Side-chain swaps in a minibinder for an HD-GYP domain

The target is a bacterial HD-GYP domain-containing protein.

Target sequence: MEARDPYTAGHQRRVSELATRIAREMGLPDEQAIGIQLAAAIHDLGKIRIPAEILSKPGRLSSIEFQLMQTHAQAGYDILKDVAFPWPIATIILQHHERLDGSGYPQGLKEDQILLESKIVAVADVVEAMSSHRPYRPSLGIDMALDEIERNRGTHYAPEVVDVCIKLFREQGYQVSA

Starting binder sequence: MSEKLKKLFEMFEKYPNPEARFAIALIAAALMNPDAYDKLYDKLMKGGDPEEIKKAIQEFIEEVMQ

Predicted structure:
Amino acid sequence: MEARDPYTAGHQRRVSELATRIAREMGLPDEQAIGIQLAAAIHDLGKIRIPAEILSKPGRLSSIEFQLMQTHAQAGYDILKDVAFPWPIATIILQHHERLDGSGYPQGLKEDQILLESKIVAVADVVEAMSSHRPYRPSLGIDMALDEIERNRGTHYAPEVVDVCIKLFREQGYQVSA
Amino acid sequence: MSEKLKKLFEMFEKYPNPEARFAIALIAAALMNPDAYDKLYDKLMKGGDPEEIKKAIQEFIEEVMQ
Repeated sequence: MEARDPYTAGHQRRVSELATRIAREMGLPDEQAIGIQLAAAIHDLGKIRIPAEILSKPGRLSSIEFQLMQTHAQAGYDILKDVAFPWPIATIILQHHERLDGSGYPQGLKEDQILLESKIVAVADVVEAMSSHRPYRPSLGIDMALDEIERNRGTHYAPEVVDVCIKLFREQGYQVSA
Repeated sequence: MSEKLKKLFEMFEKYPNPEARFAIALIAAALMNPDAYDKLYDKLMKGGDPEEIKKAIQEFIEEVMQ
């Protein structure tokens, strides 16, 4: 685990941009796309409840420390669950690490239990995180990210979201912003 | 846009939990512009003094409300 959020505000902003673009390419209503935009912009909010020593720890996290890091999805939900947003922001944040086959966290939800908005943010989060992992080889990072979502299409990631995301990068020239 | 920001600030007034208030401010900043968002996010993630975070949120609100 790298130091405290090495992706910074840039990571969440870039995830928000990609998730929003996916939503609009899918033809979702404008209000729904706004909800996706905003949820993605704060999807890691729960990290404010992770001890700074763990967030900024150099090297590998222990198994228990990694499990604590995984709690950020639930923590973000807990911070926002009572706020009466007109968008399901707390739920999207809760679910953004869920995977269609039930292998995700924190609840282990399966496809029919996961919001479409959450499925979109999940794909955008994975793609941004993997593409930024290779700063010296940006085209390689994007190729690896697209390979990940393609390989796990239908098992981890919603096929309709994957297909739009791949089209954006490979056919329409989408570029992850700085 | 202006109407959504107004509703967010009304929510801000209702919720005394500092974490929720900060999240509402971040959402408002995300609606406005990336520079405002980046400034507020950095204050939180650098683990700043709670009073500096509160001041940063207040300055953001004043900037938006003019």

All structures and outcomes described here come from computation rather than experiment.

The first mutant is p.Tyr41Arg + p.Lys46Asn. Binder Tyr41, in helix 3, rests against target Thr8 and Ala9, while Lys46 has no lasting contact. The mutant scores below the starting design, which remains the template, the best design so far. Arg41 only grazes target Ala9 and Gln12, and Asn46 stays unengaged. Lost ring packing may contribute, as may a positive charge near target Arg13.

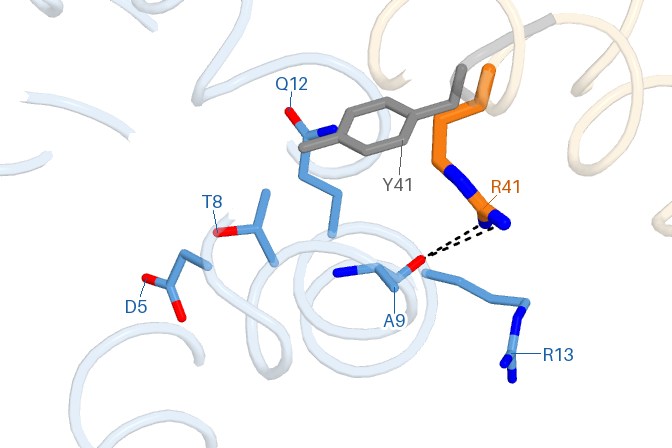
The p.Tyr41Arg swap near target Thr8, Ala9, Gln12 and Arg13, with the old side chain gray, the new one orange and target residues blue. The close-ups each come from a single predicted structure, whose polar contacts are dashed; only those that persist from model to model count as bonds in the text.

In binder helix 2, p.Ala23Ile + p.Ile27Phe changes an alanine lying against target Leu45 and Leu80 and an isoleucine touching Leu38, Ile42 and Phe85. The modelled interface deteriorates sharply. No reliable binding arrangement emerges. Both swaps stay hydrophobic but add bulk, so crowding is plausible, though either could be responsible.

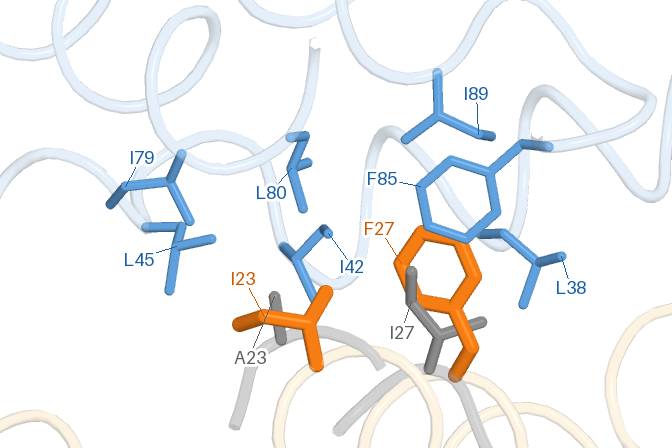
The p.Ala23Ile + p.Ile27Phe swaps among target Leu38, Ile42, Leu45, Leu80 and Phe85.

Next comes p.Tyr15Phe + p.Glu19Ser. Binder Tyr15, in a loop, hydrogen-bonds to the backbone of target Asp82 and Ala84 and contacts Asp82 and Val83. Glu19, in helix 2, forms a salt bridge with target Arg49 and lies along Ile48 and Ile79. This mutant scores far below the template and cannot be placed with confidence. Removing both a hydroxyl and a carboxylate probably strips away polar links that orient the binder.

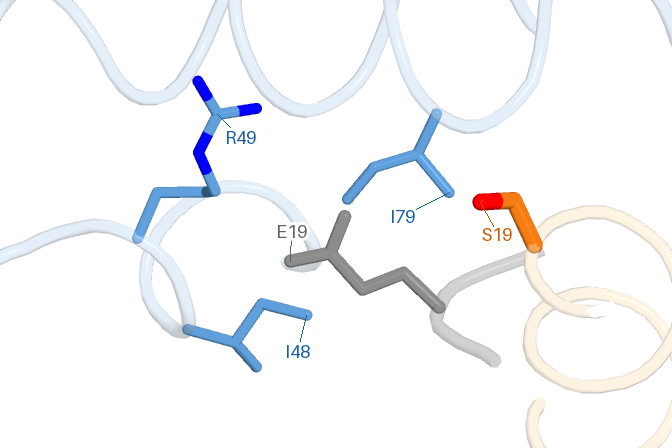
The p.Glu19Ser swap beside target Ile48, Arg49 and Ile79.

The mutant p.Tyr15Ile + p.Leu26Ile alters the same backbone-bonding tyrosine and a helix 2 leucine that meets target Ile42. It is predicted to impair binding. Ile26 still meets Ile42, but Ile15 retains only target Val83, and binder Ala23 loses target Leu80. The missing hydrogen bonds are a likely cause, although the swaps are not tested separately.

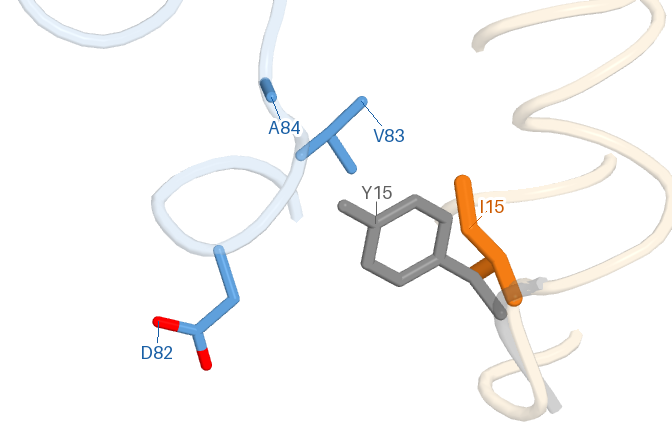
The p.Tyr15Ile swap next to target Asp82, Val83 and Ala84.

With p.Ala30Ile, the swap falls on a helix 2 alanine that only brushes target Gln37, Leu38 and Ala41. The modelled interface improves, and this mutant becomes the template. Ile30 reaches target Arg13 and Ala41, apparently filling space that a methyl group leaves empty. Although arginine ends in a charge, its hydrocarbon stem can serve as a packing surface.

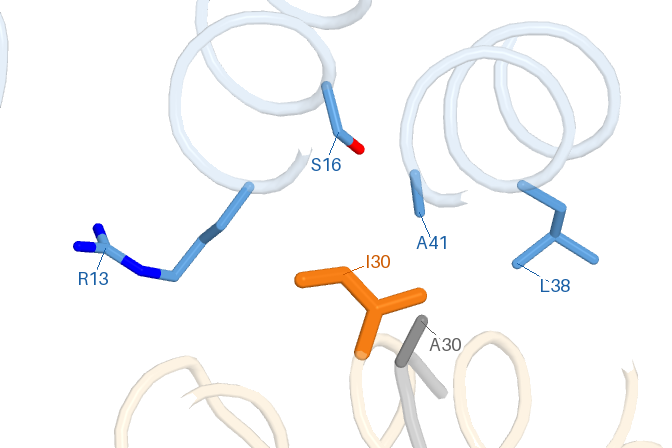
The p.Ala30Ile swap near target Arg13, Ser16, Leu38 and Ala41.

The swap p.Ile30Tyr replaces that isoleucine, seated against target Arg13 and Ala41, with an aromatic residue. The result scores below the template. Tyr30 keeps both partners, adds target Ser16 and Gln37, and hydrogen-bonds to Ser16, so the contacts do not explain the decline. Perhaps the site suits a medium side chain better than a large, rigid ring.

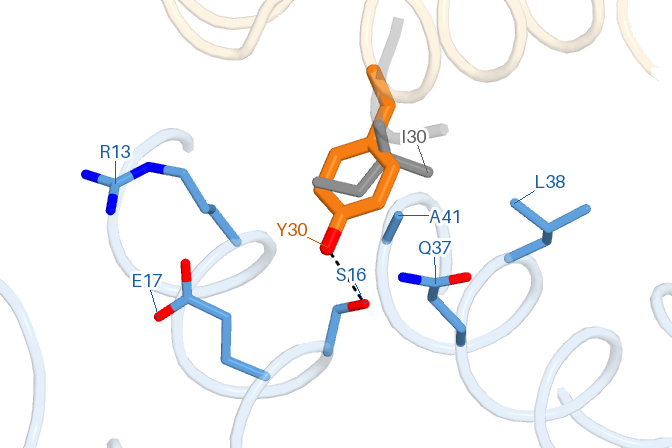
The p.Ile30Tyr swap among target Arg13, Ser16, Gln37 and Ala41.

In p.Ala23Thr + p.Asp38Ala, binder Ala23 starts out against target Ile42, Leu45 and Leu80, and Asp38, in helix 3, is salt-bridged to target Arg13. The pair is predicted to impair binding severely. The model finds no dependable placement. A hydroxyl in a hydrophobic patch and the removal of a charge pair could each be costly.

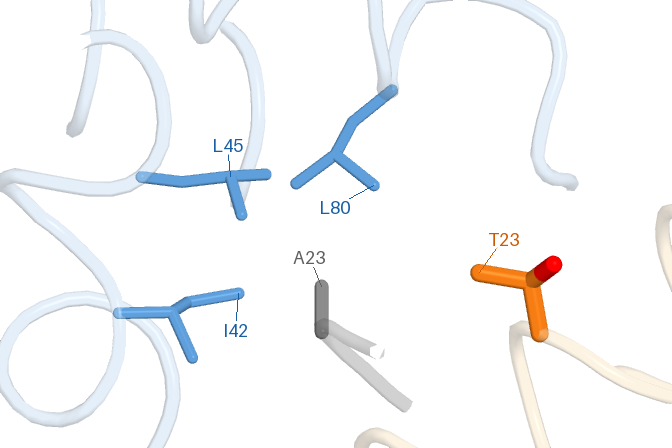
The p.Ala23Thr swap, overlaid on the template's pose, near target Ile42, Leu45 and Leu80.

The mutant p.Lys4His + p.Tyr41Asp spans two binder helices. Lys4, in helix 1, pairs with target Glu31 and leans on Ile34 and Trp87, while Tyr41 now only skims target Gln12. It scores above the template and takes its place. His4 hydrogen-bonds to Glu31 and keeps the packing, and Asp41 hydrogen-bonds to target Tyr7 and Gln12. The binder also shifts: its Ile27 trades target Ile42 for Ile89, and its Ala23 leaves Leu45. The new bonds from Asp41 may help, but neither swap can be credited alone.

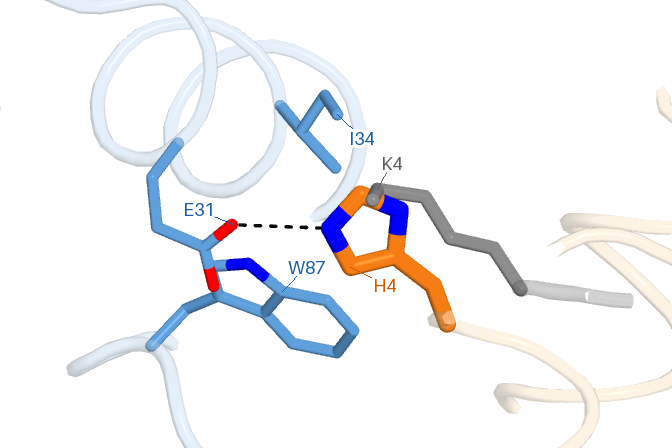
The p.Lys4His swap beside target Glu31, Ile34 and Trp87.

Binder Met11, in helix 1, touches target Phe85, and Ile27 sits against Leu38, Phe85 and Ile89. The mutant p.Met11Arg + p.Ile27Gln changes both, and the modelled interface deteriorates greatly. No convincing complex forms. Polar groups probably give up water here without finding partners among the target's hydrophobic side chains.

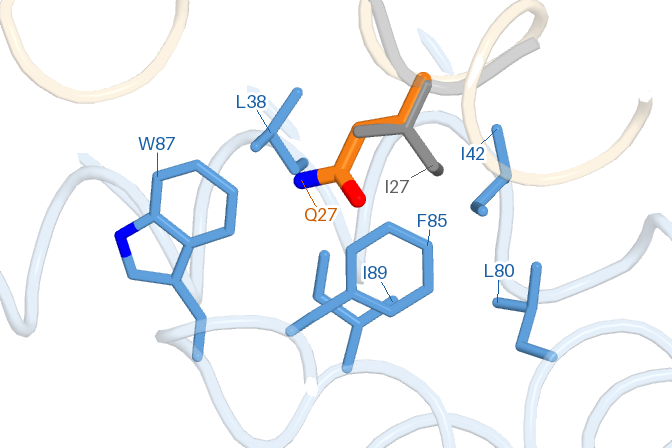
The p.Ile27Gln swap, overlaid on the template's pose, near target Leu38, Phe85 and Ile89.

The swap p.Asp42Gly removes a helix 3 side chain that contacts target Tyr7 and Ala9 and hydrogen-bonds to Tyr7 and the Gly10 backbone. It is predicted to impair binding. Gly42 scarcely reaches Ala9, although binder Ile27 regains target Ile42. Glycine offers nothing in place of the lost contacts and may also loosen the helix.

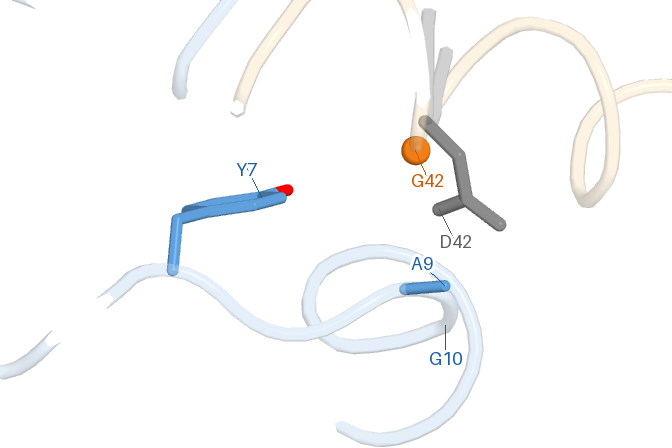
The p.Asp42Gly swap opposite target Tyr7, Ala9 and Gly10.

In p.Ile27Asp + p.Asp42Arg, the binder exchanges both the isoleucine beside target Leu38, Phe85 and Ile89 and the aspartate bonded to Tyr7 and Gly10. The mutant scores below the template. It docks differently, with Asp27 against target Leu38 and Ala41 and Arg42 lacking a steady partner. The rearrangement may reflect the cost of burying a carboxylate in the hydrophobic patch.

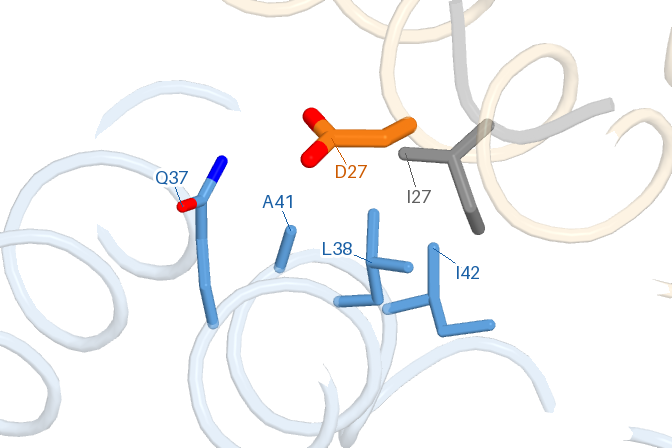
The p.Ile27Asp swap, with the template overlaid on the mutant's pose, near target Gln37, Leu38, Ala41 and Ile42.

The mutant p.Leu8Met + p.Ile24Trp involves binder Leu8, which lies on target Phe85 and Trp87 from helix 1, and Ile24, which meets Val83 and Phe85 from helix 2. A large deterioration of the modelled interface follows. The binder's position becomes uncertain. Tryptophan may be too big for the space around Phe85, though a cost from methionine cannot be excluded.

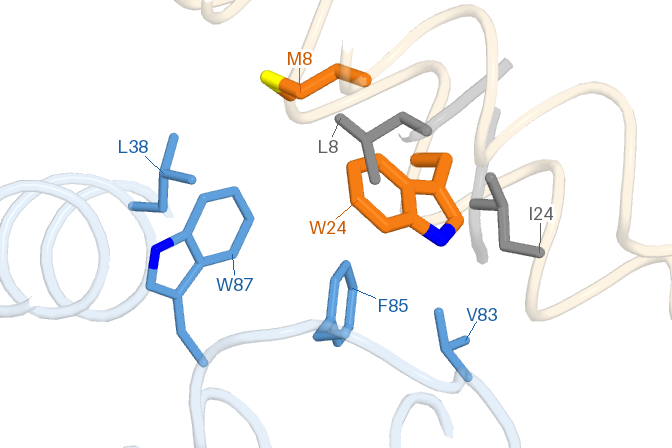
The p.Leu8Met + p.Ile24Trp swaps around target Val83, Phe85 and Trp87.

Binder Leu26 makes only glancing contact with target Leu45 in this template. Swapping it by p.Leu26Phe is predicted to impair binding greatly. Phe26 reaches target Ile42, but binder Tyr37 loses that residue while gaining Ala41, Ile27 loses target Ile89, and Asp42 loses its bond to Gly10. The ring seems to win its contact at its neighbours' expense, so a lightly engaged position need not have spare room.

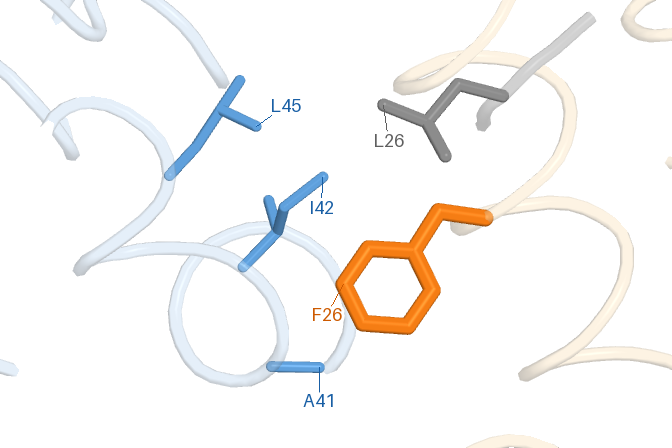
The p.Leu26Phe swap beside target Ala41, Ile42 and Leu45.

The swap p.Asp41Lys changes the binder aspartate that hydrogen-bonds to target Tyr7 and Gln12. This mutant scores far below the template, with no trustworthy docked structure. Lysine cannot accept hydrogen bonds through its charged tip, and it brings positive charge toward target Arg13. Together with the earlier arginine mutant, this suggests that long, basic side chains suit position 41 poorly.

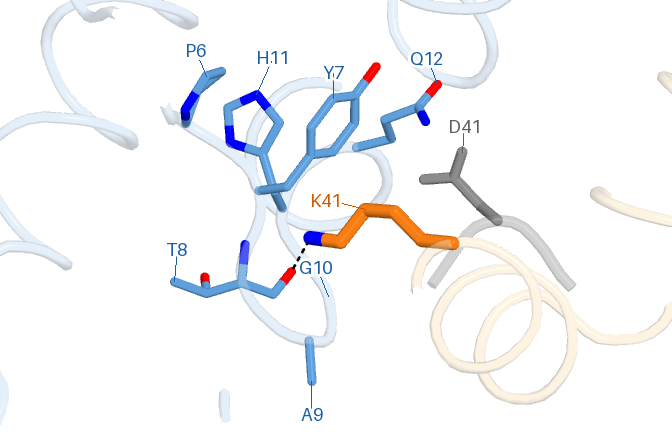
The p.Asp41Lys swap alongside target Tyr7, Thr8, Ala9 and Gln12.

For p.Leu8Asn + p.Gly48Arg, the original binder residues are the leucine on target Phe85 and Trp87 and a loop glycine just touching target Ala52. The modelled interface deteriorates markedly. The chains find no well-defined fit. Asparagine is probably a poor cover for aromatic rings, and replacing glycine could also strain the binder's loop.

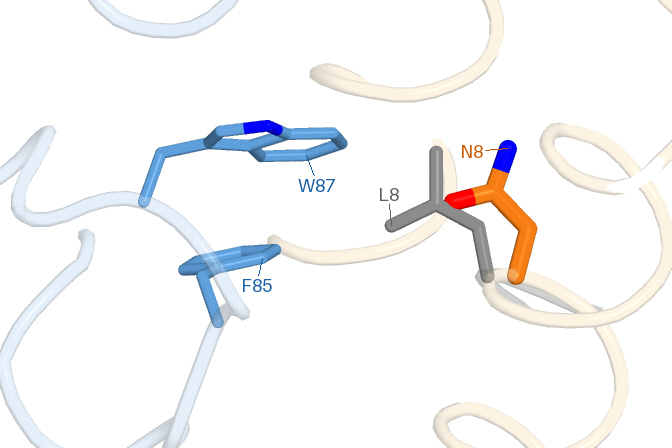
The p.Leu8Asn swap, overlaid on the template's pose, near target Phe85 and Trp87.

In binder helix 4, p.Ile53Glu replaces a side chain resting on target Ile48. The swap is predicted to impair binding. Glu53 holds no persistent contact, and binder Asp42 loses its hydrogen bond to target Tyr7. Giving up hydrophobic packing for a charge that prefers water is a likely reason.

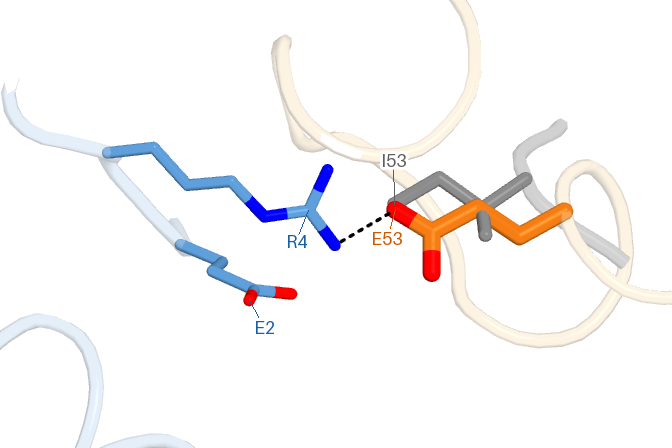
The p.Ile53Glu swap, with the template overlaid on the mutant's pose, shown with target Glu2 and Arg4.

The mutant p.Ala23Leu + p.Asp42Ile changes the binder alanine touching target Leu80 and the aspartate bonded to Tyr7 and Gly10. It scores about level with the template, which is retained. Leu23 touches target Ile79 and Leu80, while Ile42 keeps only Ala9. Binder His4, Lys7 and Tyr37 gain polar links, but Leu44 and Met45 lose packing. Gains and losses may cancel. Evidently position 23 can hold more than alanine, and Asp42 is not indispensable in this combination.

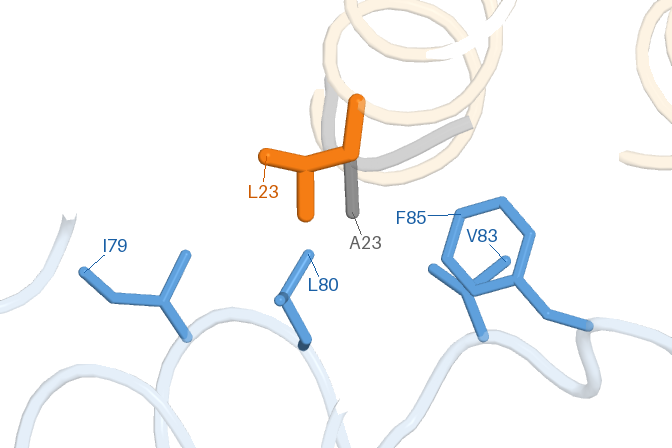
The p.Ala23Leu swap among target Ile79, Leu80, Val83 and Phe85.

The pair p.Pro34Gly + p.Met65Lys alters a binder loop proline and a helix 4 methionine, neither in steady contact with the target. The modelled interface improves, making this the new template. The new residues form no lasting contacts either. Elsewhere, binder Glu19, Ala23 and Ile27 regain target Ile48, Leu45 and Ile42, respectively, while Leu8 loses Phe85, Ile24 loses Val83 and Ile27 loses Ile89. An indirect effect on how the helices settle is possible, but the contacts give no clear explanation.

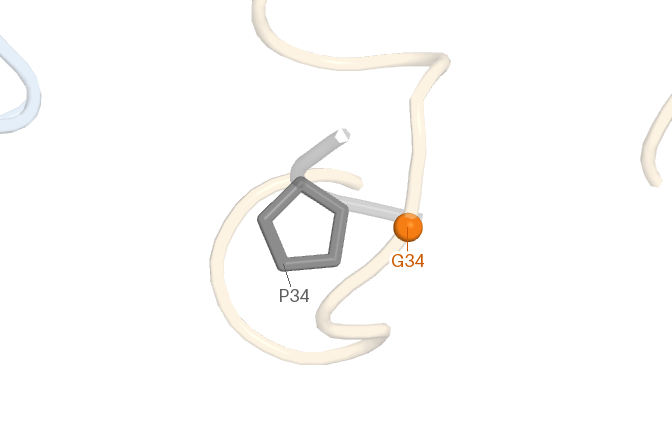
The p.Pro34Gly swap, with the template overlaid on the mutant's pose and no target residue near enough to draw.

The best design overall carries p.Lys4His + p.Ala30Ile + p.Pro34Gly + p.Tyr41Asp + p.Met65Lys. It scores far above the starting binder, and its interface is modelled with confidence.

Final binder sequence: MSEHLKKLFEMFEKYPNPEARFAIALIAAILMNGDAYDKLDDKLMKGGDPEEIKKAIQEFIEEVKQ

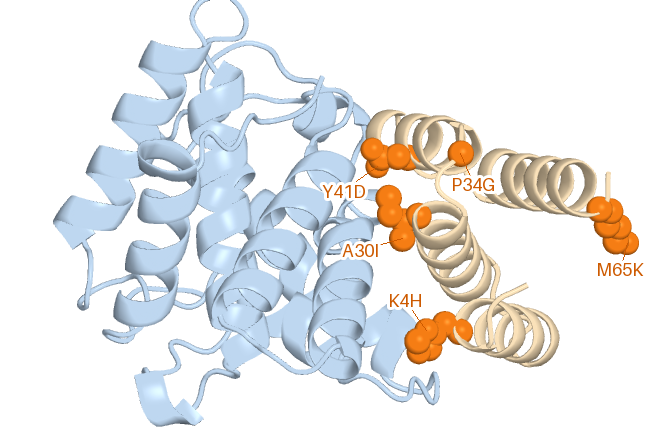
The final complex, with the target pale blue, the binder pale orange and side chains that differ from the start as orange spheres.

For this target, the predictions favor a closely fitted hydrophobic centre. Binder Ala23, Ile24, Leu26, Ile27 and Leu31 cover target Leu38, Ile42, Leu45, Leu80 and Phe85, with Met11 also on Phe85. A medium aliphatic residue, Ile30, suits the space by target Arg13 and Ala41, and binder Tyr37 lies against both. Binder Leu44 and Met45 extend the packing toward target Ile48 and Lys47, and positions 8 and 53 appear best kept hydrophobic.

Around this centre, the predictions favor matched polar groups: binder His4 with target Glu31, Tyr15 with the Ala84 backbone, Glu19 with Arg49, Asp38 with Arg13 and Asp41 with Gln12. They disfavor phenylalanine at binder position 26, tyrosine at 30, lysine at 41, glycine at 42 and glutamate at 53. With less certainty, because those swaps come in pairs, they also argue against arginine at 41, large rings at 24 and 27, and polar side chains facing the target's hydrophobic patch.